Q: The target is a bacterial CULT domain-containing protein with this sequence: MGGREASATRPAPRSARRAPPGGRESGGPQAGPGPGAARLAAEEPWIRCRACGAGVARGADRIAVGGRHRHRFANPYGIVFEIGCFAAADGCLAVGRPTEEFTWFSGHAWQVGVCAACRTHLGWRFASAAGGCFFGLILERLVEPPAA

The starting minibinder is: QEDVWDEMLRLVRRHRKEAIKLAREYGLEIKDDDDDDRLVRMLWQLMAGDREARDRVERVLGIQ

A model of the two together, with the target as the first chain:
Amino acid sequence: MGGREASATRPAPRSARRAPPGGRESGGPQAGPGPGAARLAAEEPWIRCRACGAGVARGADRIAVGGRHRHRFANPYGIVFEIGCFAAADGCLAVGRPTEEFTWFSGHAWQVGVCAACRTHLGWRFASAAGGCFFGLILERLVEPPAA
Amino acid sequence: QEDVWDEMLRLVRRHRKEAIKLAREYGLEIKDDDDDDRLVRMLWQLMAGDREARDRVERVLGIQ
């Protein structure tokens, strides 16, 4: 789970009950040794924004947080989301200042995440003070490729 | 180009009274002196919900 780039001048530049903390972070496939594994990862089809079709994340980016990839949470309005956790989402931009208010993942501040191409709200980026970050993406707003 | 967050801040500032009223109608505790970033976050959380809520937020903020 990687860090985030600088957000000094522009950001550049969340709510509901928390998922339990998990003991393991596994979600993406482990790249095997050698070029064959790298080649397969590079060819993995995009998971796309349902509204506009732009690539958002790849299956290799899926991770488990709190022991699972999928979580159901409610925001402060009681609106329930089913999210999938991803270590990276190159087609999703985190916007606004981070806050821990109503965070679903203890110790993580969140930012709204939007499609980089069409600005549809796709989920949230969660970042901890320890430097780890991940995306919680609303699964019904994505189009996943056929089962891989 | 203007960040979509900065665009939302501008719209919320312009329509602040109506935005607060809408968030309260949906049950969120909002103080009159809460900062604009919090209000944008709360409206975004409301917009993230269903189409009716999204349409109401867009109408209040003057988004098509």

Where do they meet?

A: On target strands carrying Val95, Trp110, Val112, Val114 and Trp124, and on loops carrying Tyr77, Arg97, Glu101, Phe102, Arg119, His121 and Arg141. The binder's third helix makes most of the contacts, helped by its first. All structures and binding effects here are computational predictions, not experimental measurements.

Q: What happens with tryptophan in place of the binder's Asp37 and isoleucine in place of Trp44, both in helix 3?

A: Binding is predicted to weaken greatly, and no reliable pose emerges. The mutations remove Asp37's salt bridge to target Arg97 and the broad ring that covers target Val112, Val114 and His121. Either loss could be responsible.

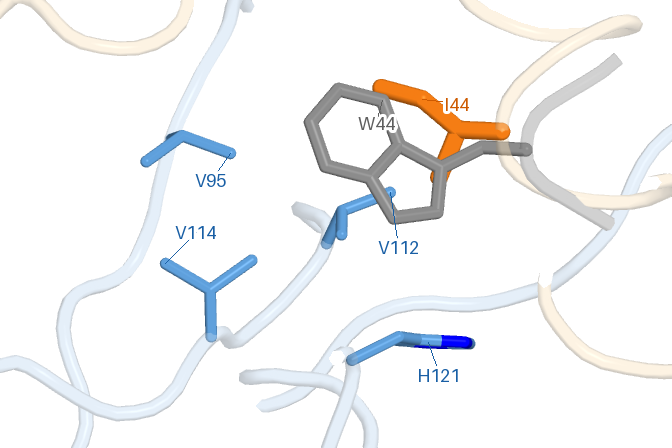
Isoleucine in place of Trp44 near target Val112, Val114 and His121, with the old side chain gray, the new one orange and target residues blue. These views use one predicted model apiece and draw its polar contacts as dashes; some don't hold up in repeat predictions, and the text doesn't count them.

Q: And histidine in place of Glu2, near the N-terminus, with phenylalanine in place of Leu46 in helix 3?

A: The calculation strongly disfavors this mutant and cannot place it confidently. Glu2 only grazes target Arg119, while Leu46 rests against target Tyr77. A rigid ring might crowd that tyrosine, but the effects cannot be separated.

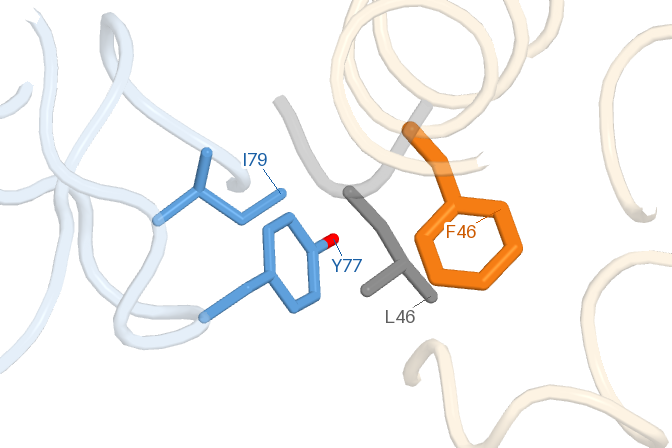
Phenylalanine in place of Leu46, with target Tyr77 and Ile79.

Q: What about tryptophan in place of Met42, in helix 3?

A: It is predicted to strengthen binding, and becomes the current lead. Methionine lies against target Phe102 and makes a backbone hydrogen bond to Tyr77. Tryptophan keeps both, adds packing on target Pro76, Tyr77, Glu101 and Trp110, and hydrogen-bonds to Glu101. Its large ring and NH donor appear to suit an aromatic pocket with an acidic rim.

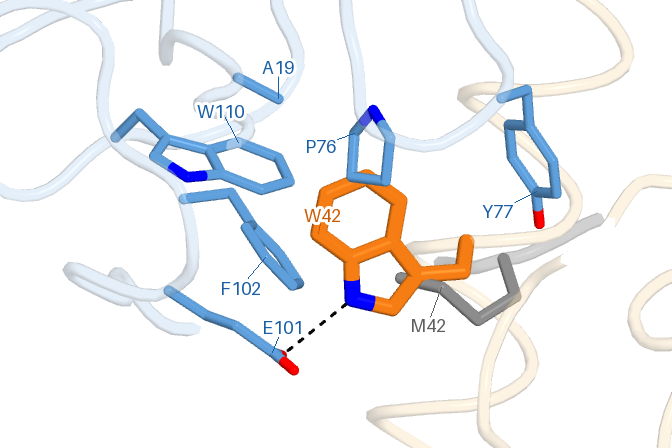
Tryptophan in place of Met42, among target Pro76, Tyr77, Glu101, Phe102 and Trp110.

Q: Building on that, how does glutamate fare in place of Asp37?

A: It is predicted to bind much worse. Both acids pack against target Arg97 and form a salt bridge with it, so the contacts do not explain the difference.

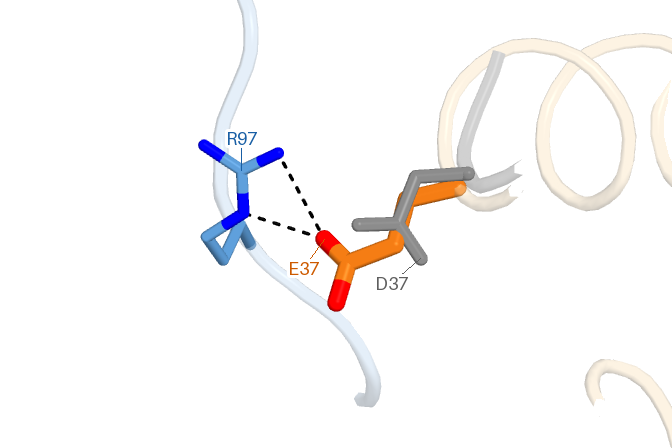
Glutamate in place of Asp37, beside target Arg97.

Q: What of tyrosine in place of Asp3 in helix 1, with phenylalanine in place of Gly49 in helix 3?

A: The pair is predicted to be highly deleterious. Asp3 has no lasting target contact, and tyrosine merely brushes target Arg119. Phenylalanine packs on target Ile79, which glycine hardly reaches. That added contact does not account for the decline.

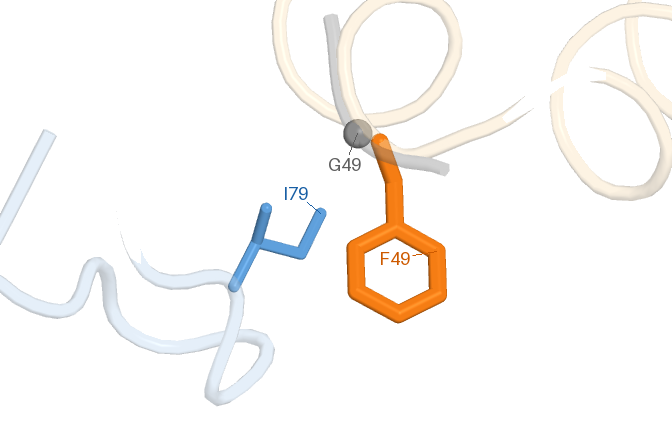
Phenylalanine in place of Gly49, beside target Ile79.

Q: At the N-terminus, what about tryptophan in place of Gln1 and aspartate in place of Glu2?

A: They are predicted to destabilize the complex substantially. Gln1 skims target Leu93 and Val95, whereas tryptophan lies against Leu93 and Arg119. Aspartate loses Glu2's faint touch on target Gly96. These changes offer no clear cause.

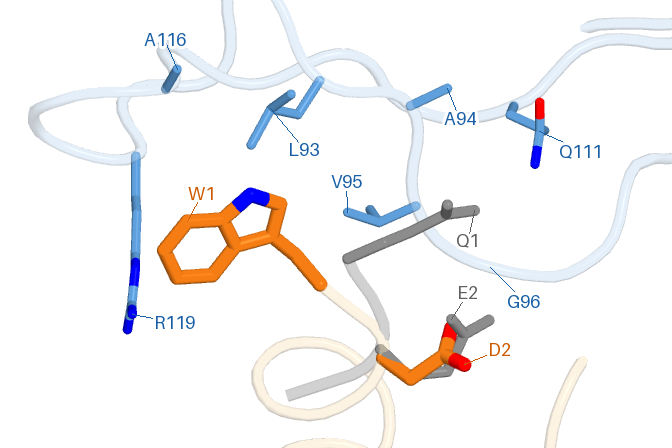
Tryptophan in place of Gln1 and aspartate in place of Glu2, near target Leu93, Val95, Gly96 and Arg119.

Q: How about methionine in place of Leu28, in the loop after helix 2?

A: A large weakening of binding is predicted. Leucine packs against target Tyr77, while methionine scarcely meets it. Binder Trp42 also loses its hydrogen bond to target Glu101 and its packing on Trp110, suggesting that branched leucine helps keep the neighboring interface in position.

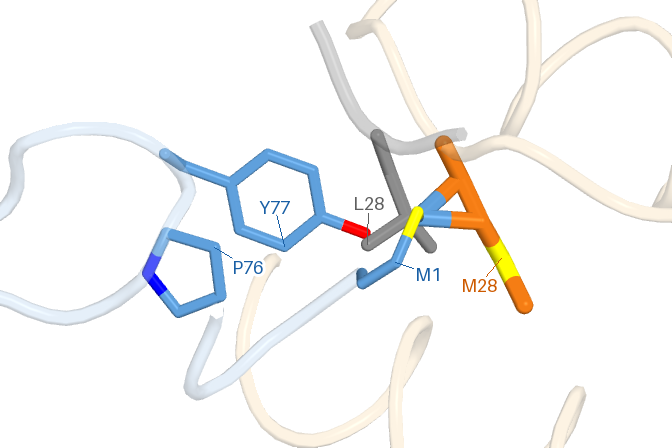
Methionine in place of Leu28, near target Pro76 and Tyr77.

Q: And methionine in place of Tyr26 in helix 2, with tyrosine in place of Leu43 in helix 3?

A: This mutant is strongly disfavored by the calculation, with no dependable pose. Tyr26 packs on target Tyr77, and Leu43 just reaches it. Losing one ring might cost packing, while adding the other might crowd the binder's fold.

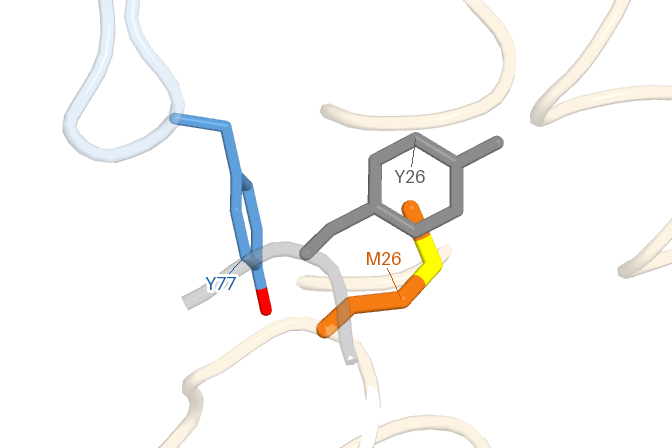
Methionine in place of Tyr26, beside target Tyr77.

Q: Suppose methionine in place of Tyr26 comes with tyrosine in place of Val4, in helix 1?

A: That is predicted to bind worse. Tyr4 retains valine's contact with target Arg119 and adds Val114, and Met26 still meets target Tyr77. Methionine may be a poorer partner for that ring, though neither mutation is isolated.

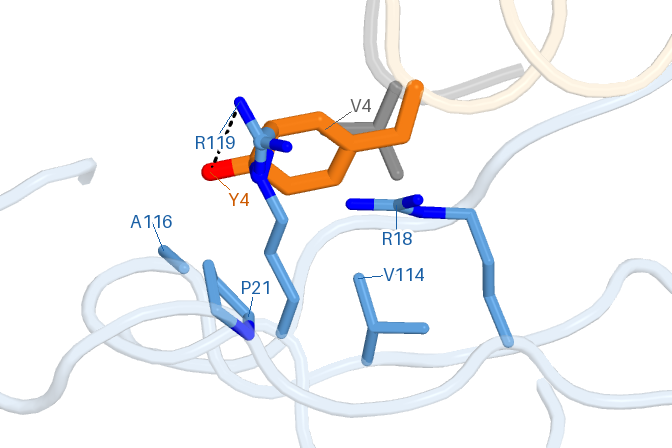
Tyrosine in place of Val4, near target Val114 and Arg119.

Q: What about asparagine in place of Ala48 in helix 3, with alanine in place of Val60 in helix 4?

A: Together they are predicted to stabilize the complex, and both join Trp42 in the current lead. Asn48 keeps alanine's packing on target His121 and backbone hydrogen bond to Arg141, but loses Phe81. Position 60 stays off the interface. Elsewhere, binder Arg41 gains a salt bridge to target Glu101, and binder Asp37 trades its salt bridge with target Arg97 for a hydrogen bond to that residue's backbone. The benefit may come from this readjustment.

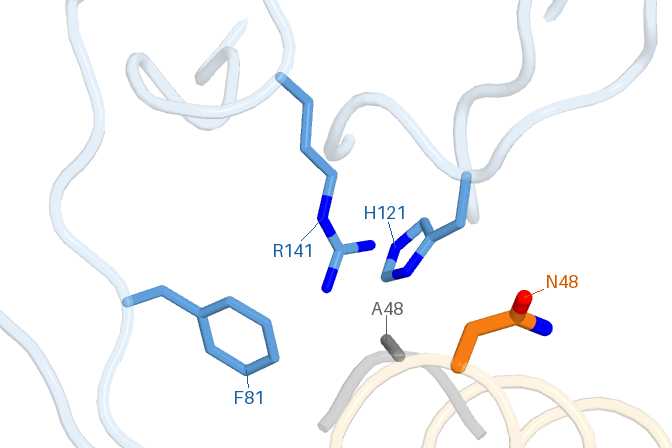
Asparagine in place of Ala48, near target Phe81, His121 and Arg141.

Q: In that setting, what does threonine do in place of Asp37?

A: It is predicted to weaken binding sharply, leaving the pose uncertain. Aspartate packs on target Arg97 and bonds to its backbone. Threonine lacks the charge, and glutamate's earlier result suggests that exact geometry matters too.

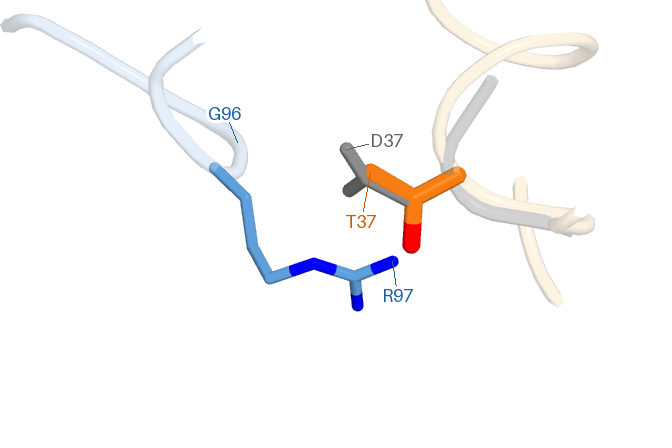
Threonine in place of Asp37, overlaid on the earlier design's pose near target Gly96 and Arg97.

Q: And glutamate in place of Arg38 in helix 3, with arginine in place of Asp50 in the following loop?

A: The predicted effect is severely deleterious, and no convincing pose is found. Arg38 forms a salt bridge with target Glu101, so an acid there would plausibly be repelled. Asp50 only grazes target Ile79, but its mutation may also contribute.

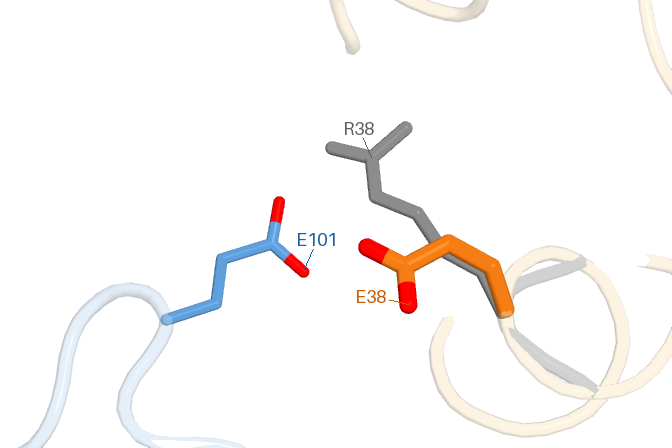
Glutamate in place of Arg38, overlaid on the earlier design's pose beside target Glu101.

Q: How does leucine fare in place of Gly49?

A: The calculation disfavors it heavily. Like phenylalanine, it gains packing on target Ile79, but binder Asp35 and Asp37 lose their bonds to target Arg97, and binder Arg41 its bridge to Glu101. Bulk here may nudge the helix out of position.

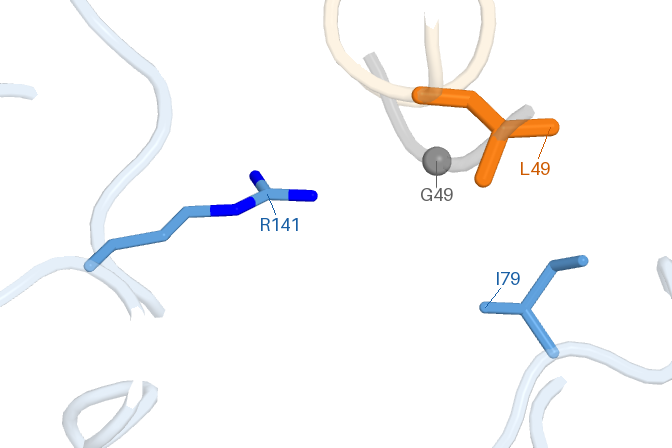
Leucine in place of Gly49, near target Ile79 and Arg141.

Q: What about asparagine in place of Gln1, with alanine back in place of Asn48?

A: This mutant is predicted to bind far worse. Asn1 gains packing on target Leu93, and Ala48 recovers Phe81. However, the Asp37 hydrogen bond and Arg41 salt bridge that arrived with Asn48 disappear. That hints that Asn48 supports them, although two positions change.

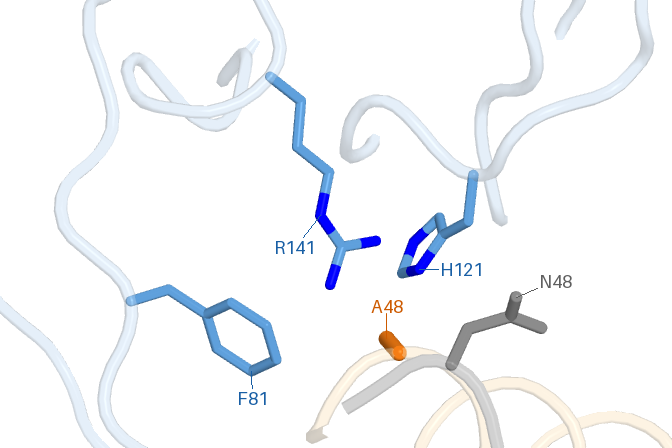
Alanine in place of Asn48, near target Phe81, His121 and Arg141.

Q: And arginine in place of Tyr26?

A: Marked destabilization of the complex is predicted. Arginine still lies against target Tyr77, but binder Trp5 loses target Val112, and binder Asp37 its hydrogen bond to Arg97's backbone. Taken with the methionine mutants, this suggests that a ring serves better than a flexible chain.

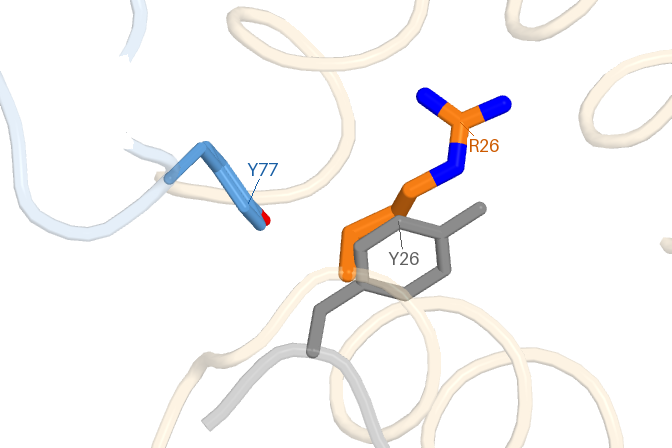
Arginine in place of Tyr26, beside target Tyr77.

Q: What happens with asparagine in place of Asp37 and histidine in place of Trp42?

A: Predicted binding weakens greatly, with no trustworthy pose. Asparagine removes the charge beside target Arg97, and histidine offers a smaller ring to the pocket around target Tyr77, Phe102 and Trp110. Either could be costly.

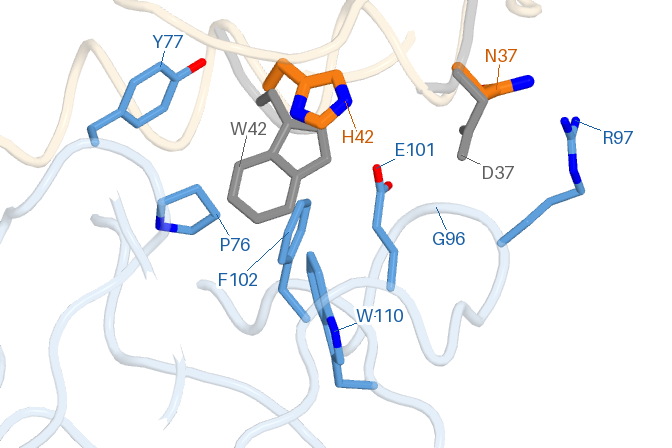
Histidine in place of Trp42 and asparagine in place of Asp37, overlaid on the earlier design's pose near target Tyr77, Arg97, Phe102 and Trp110.

Q: How about glutamate in place of Asp32, in the loop before helix 3?

A: It is predicted to be roughly neutral, and the current lead keeps Asp32. Neither acid makes lasting contact with the target, and the charge is unchanged.

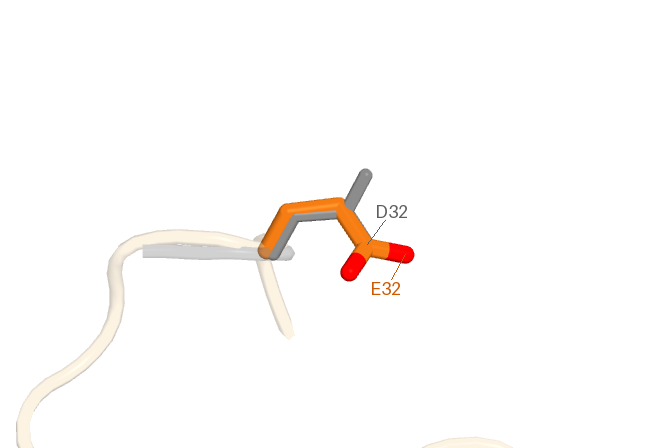
Glutamate in place of Asp32, with no target residue close enough to show.

Q: What of asparagine in place of Gln1, with tyrosine in place of Trp44?

A: The calculation favors this mutant, which becomes the current lead. Asn1 again packs on target Leu93. Tyr44 keeps tryptophan's contacts with target Val114 and His121, adds Val112, and hydrogen-bonds to the backbone of Arg119 and His121. A hydroxyl-tipped ring suits a hydrophobic patch edged by backbone groups. Tyr44 is the likelier contributor, since Asn1 also appears in a disfavored mutant, but neither is isolated.

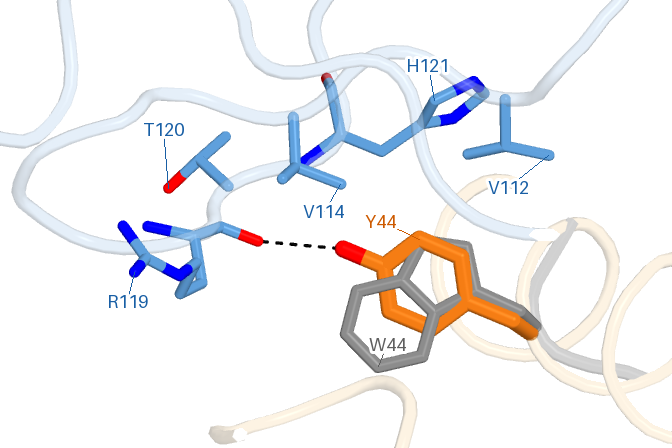
Tyrosine in place of Trp44, among target Val112, Val114, Arg119, Thr120 and His121.

Q: And methionine in place of Leu28, with alanine in place of Leu43?

A: They are predicted to be strongly deleterious. Both leucines only brush target Tyr77 in the current lead; Met28 now packs on it, while Ala43 loses touch. The pose shifts, and although binder Asn48 gains hydrogen bonds, binder Tyr26 leaves target Tyr77 and binder Asp37 leaves Arg97. The leucines may mainly support the binder's own shape.

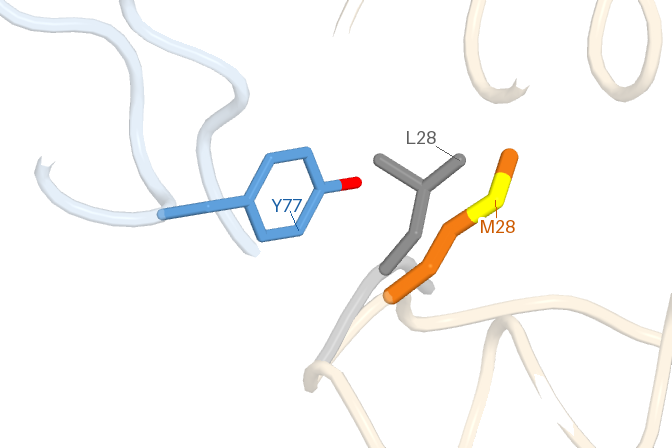
Methionine in place of Leu28, beside target Tyr77.

Q: Which design is best overall?

A: The one carrying Asn1, Trp42, Tyr44, Asn48 and Ala60, which has a confidently modelled interface and is predicted to bind far better than the start: NEDVWDEMLRLVRRHRKEAIKLAREYGLEIKDDDDDDRLVRWLYQLMNGDREARDRVERALGIQ

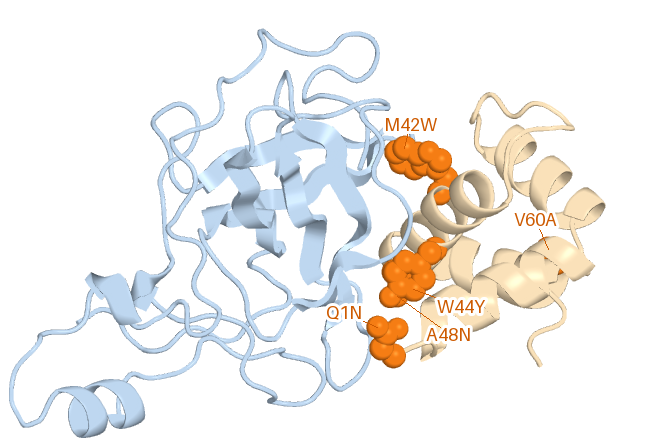
The final complex, with the target pale blue, the binder pale orange and side chains that differ from the start as orange spheres.

Q: So what does this target want from a binder?

A: The predictions favor an interface built on helix 3. Binder Trp42 fills the aromatic pocket and bonds to target Glu101, while Tyr44 covers the target's valines and bonds to nearby backbone. Binder Asp37 faces target Arg97, Arg38 and Arg41 pair with target Glu101, and polar Asn48 sits by target His121. Binder Tyr26 and Leu46 flank target Tyr77. Binder Trp5 and Gln45 also contact the target's strands, though neither is varied.

The calculations argue against replacing Asp37, even with glutamate, adding bulk at Gly49, or putting flexible chains at positions 26 and 28. Reversing Arg38's charge also looks risky. Extra hydrophobic contact alone is a poor guide, since several mutants gain it and are still predicted to bind worse.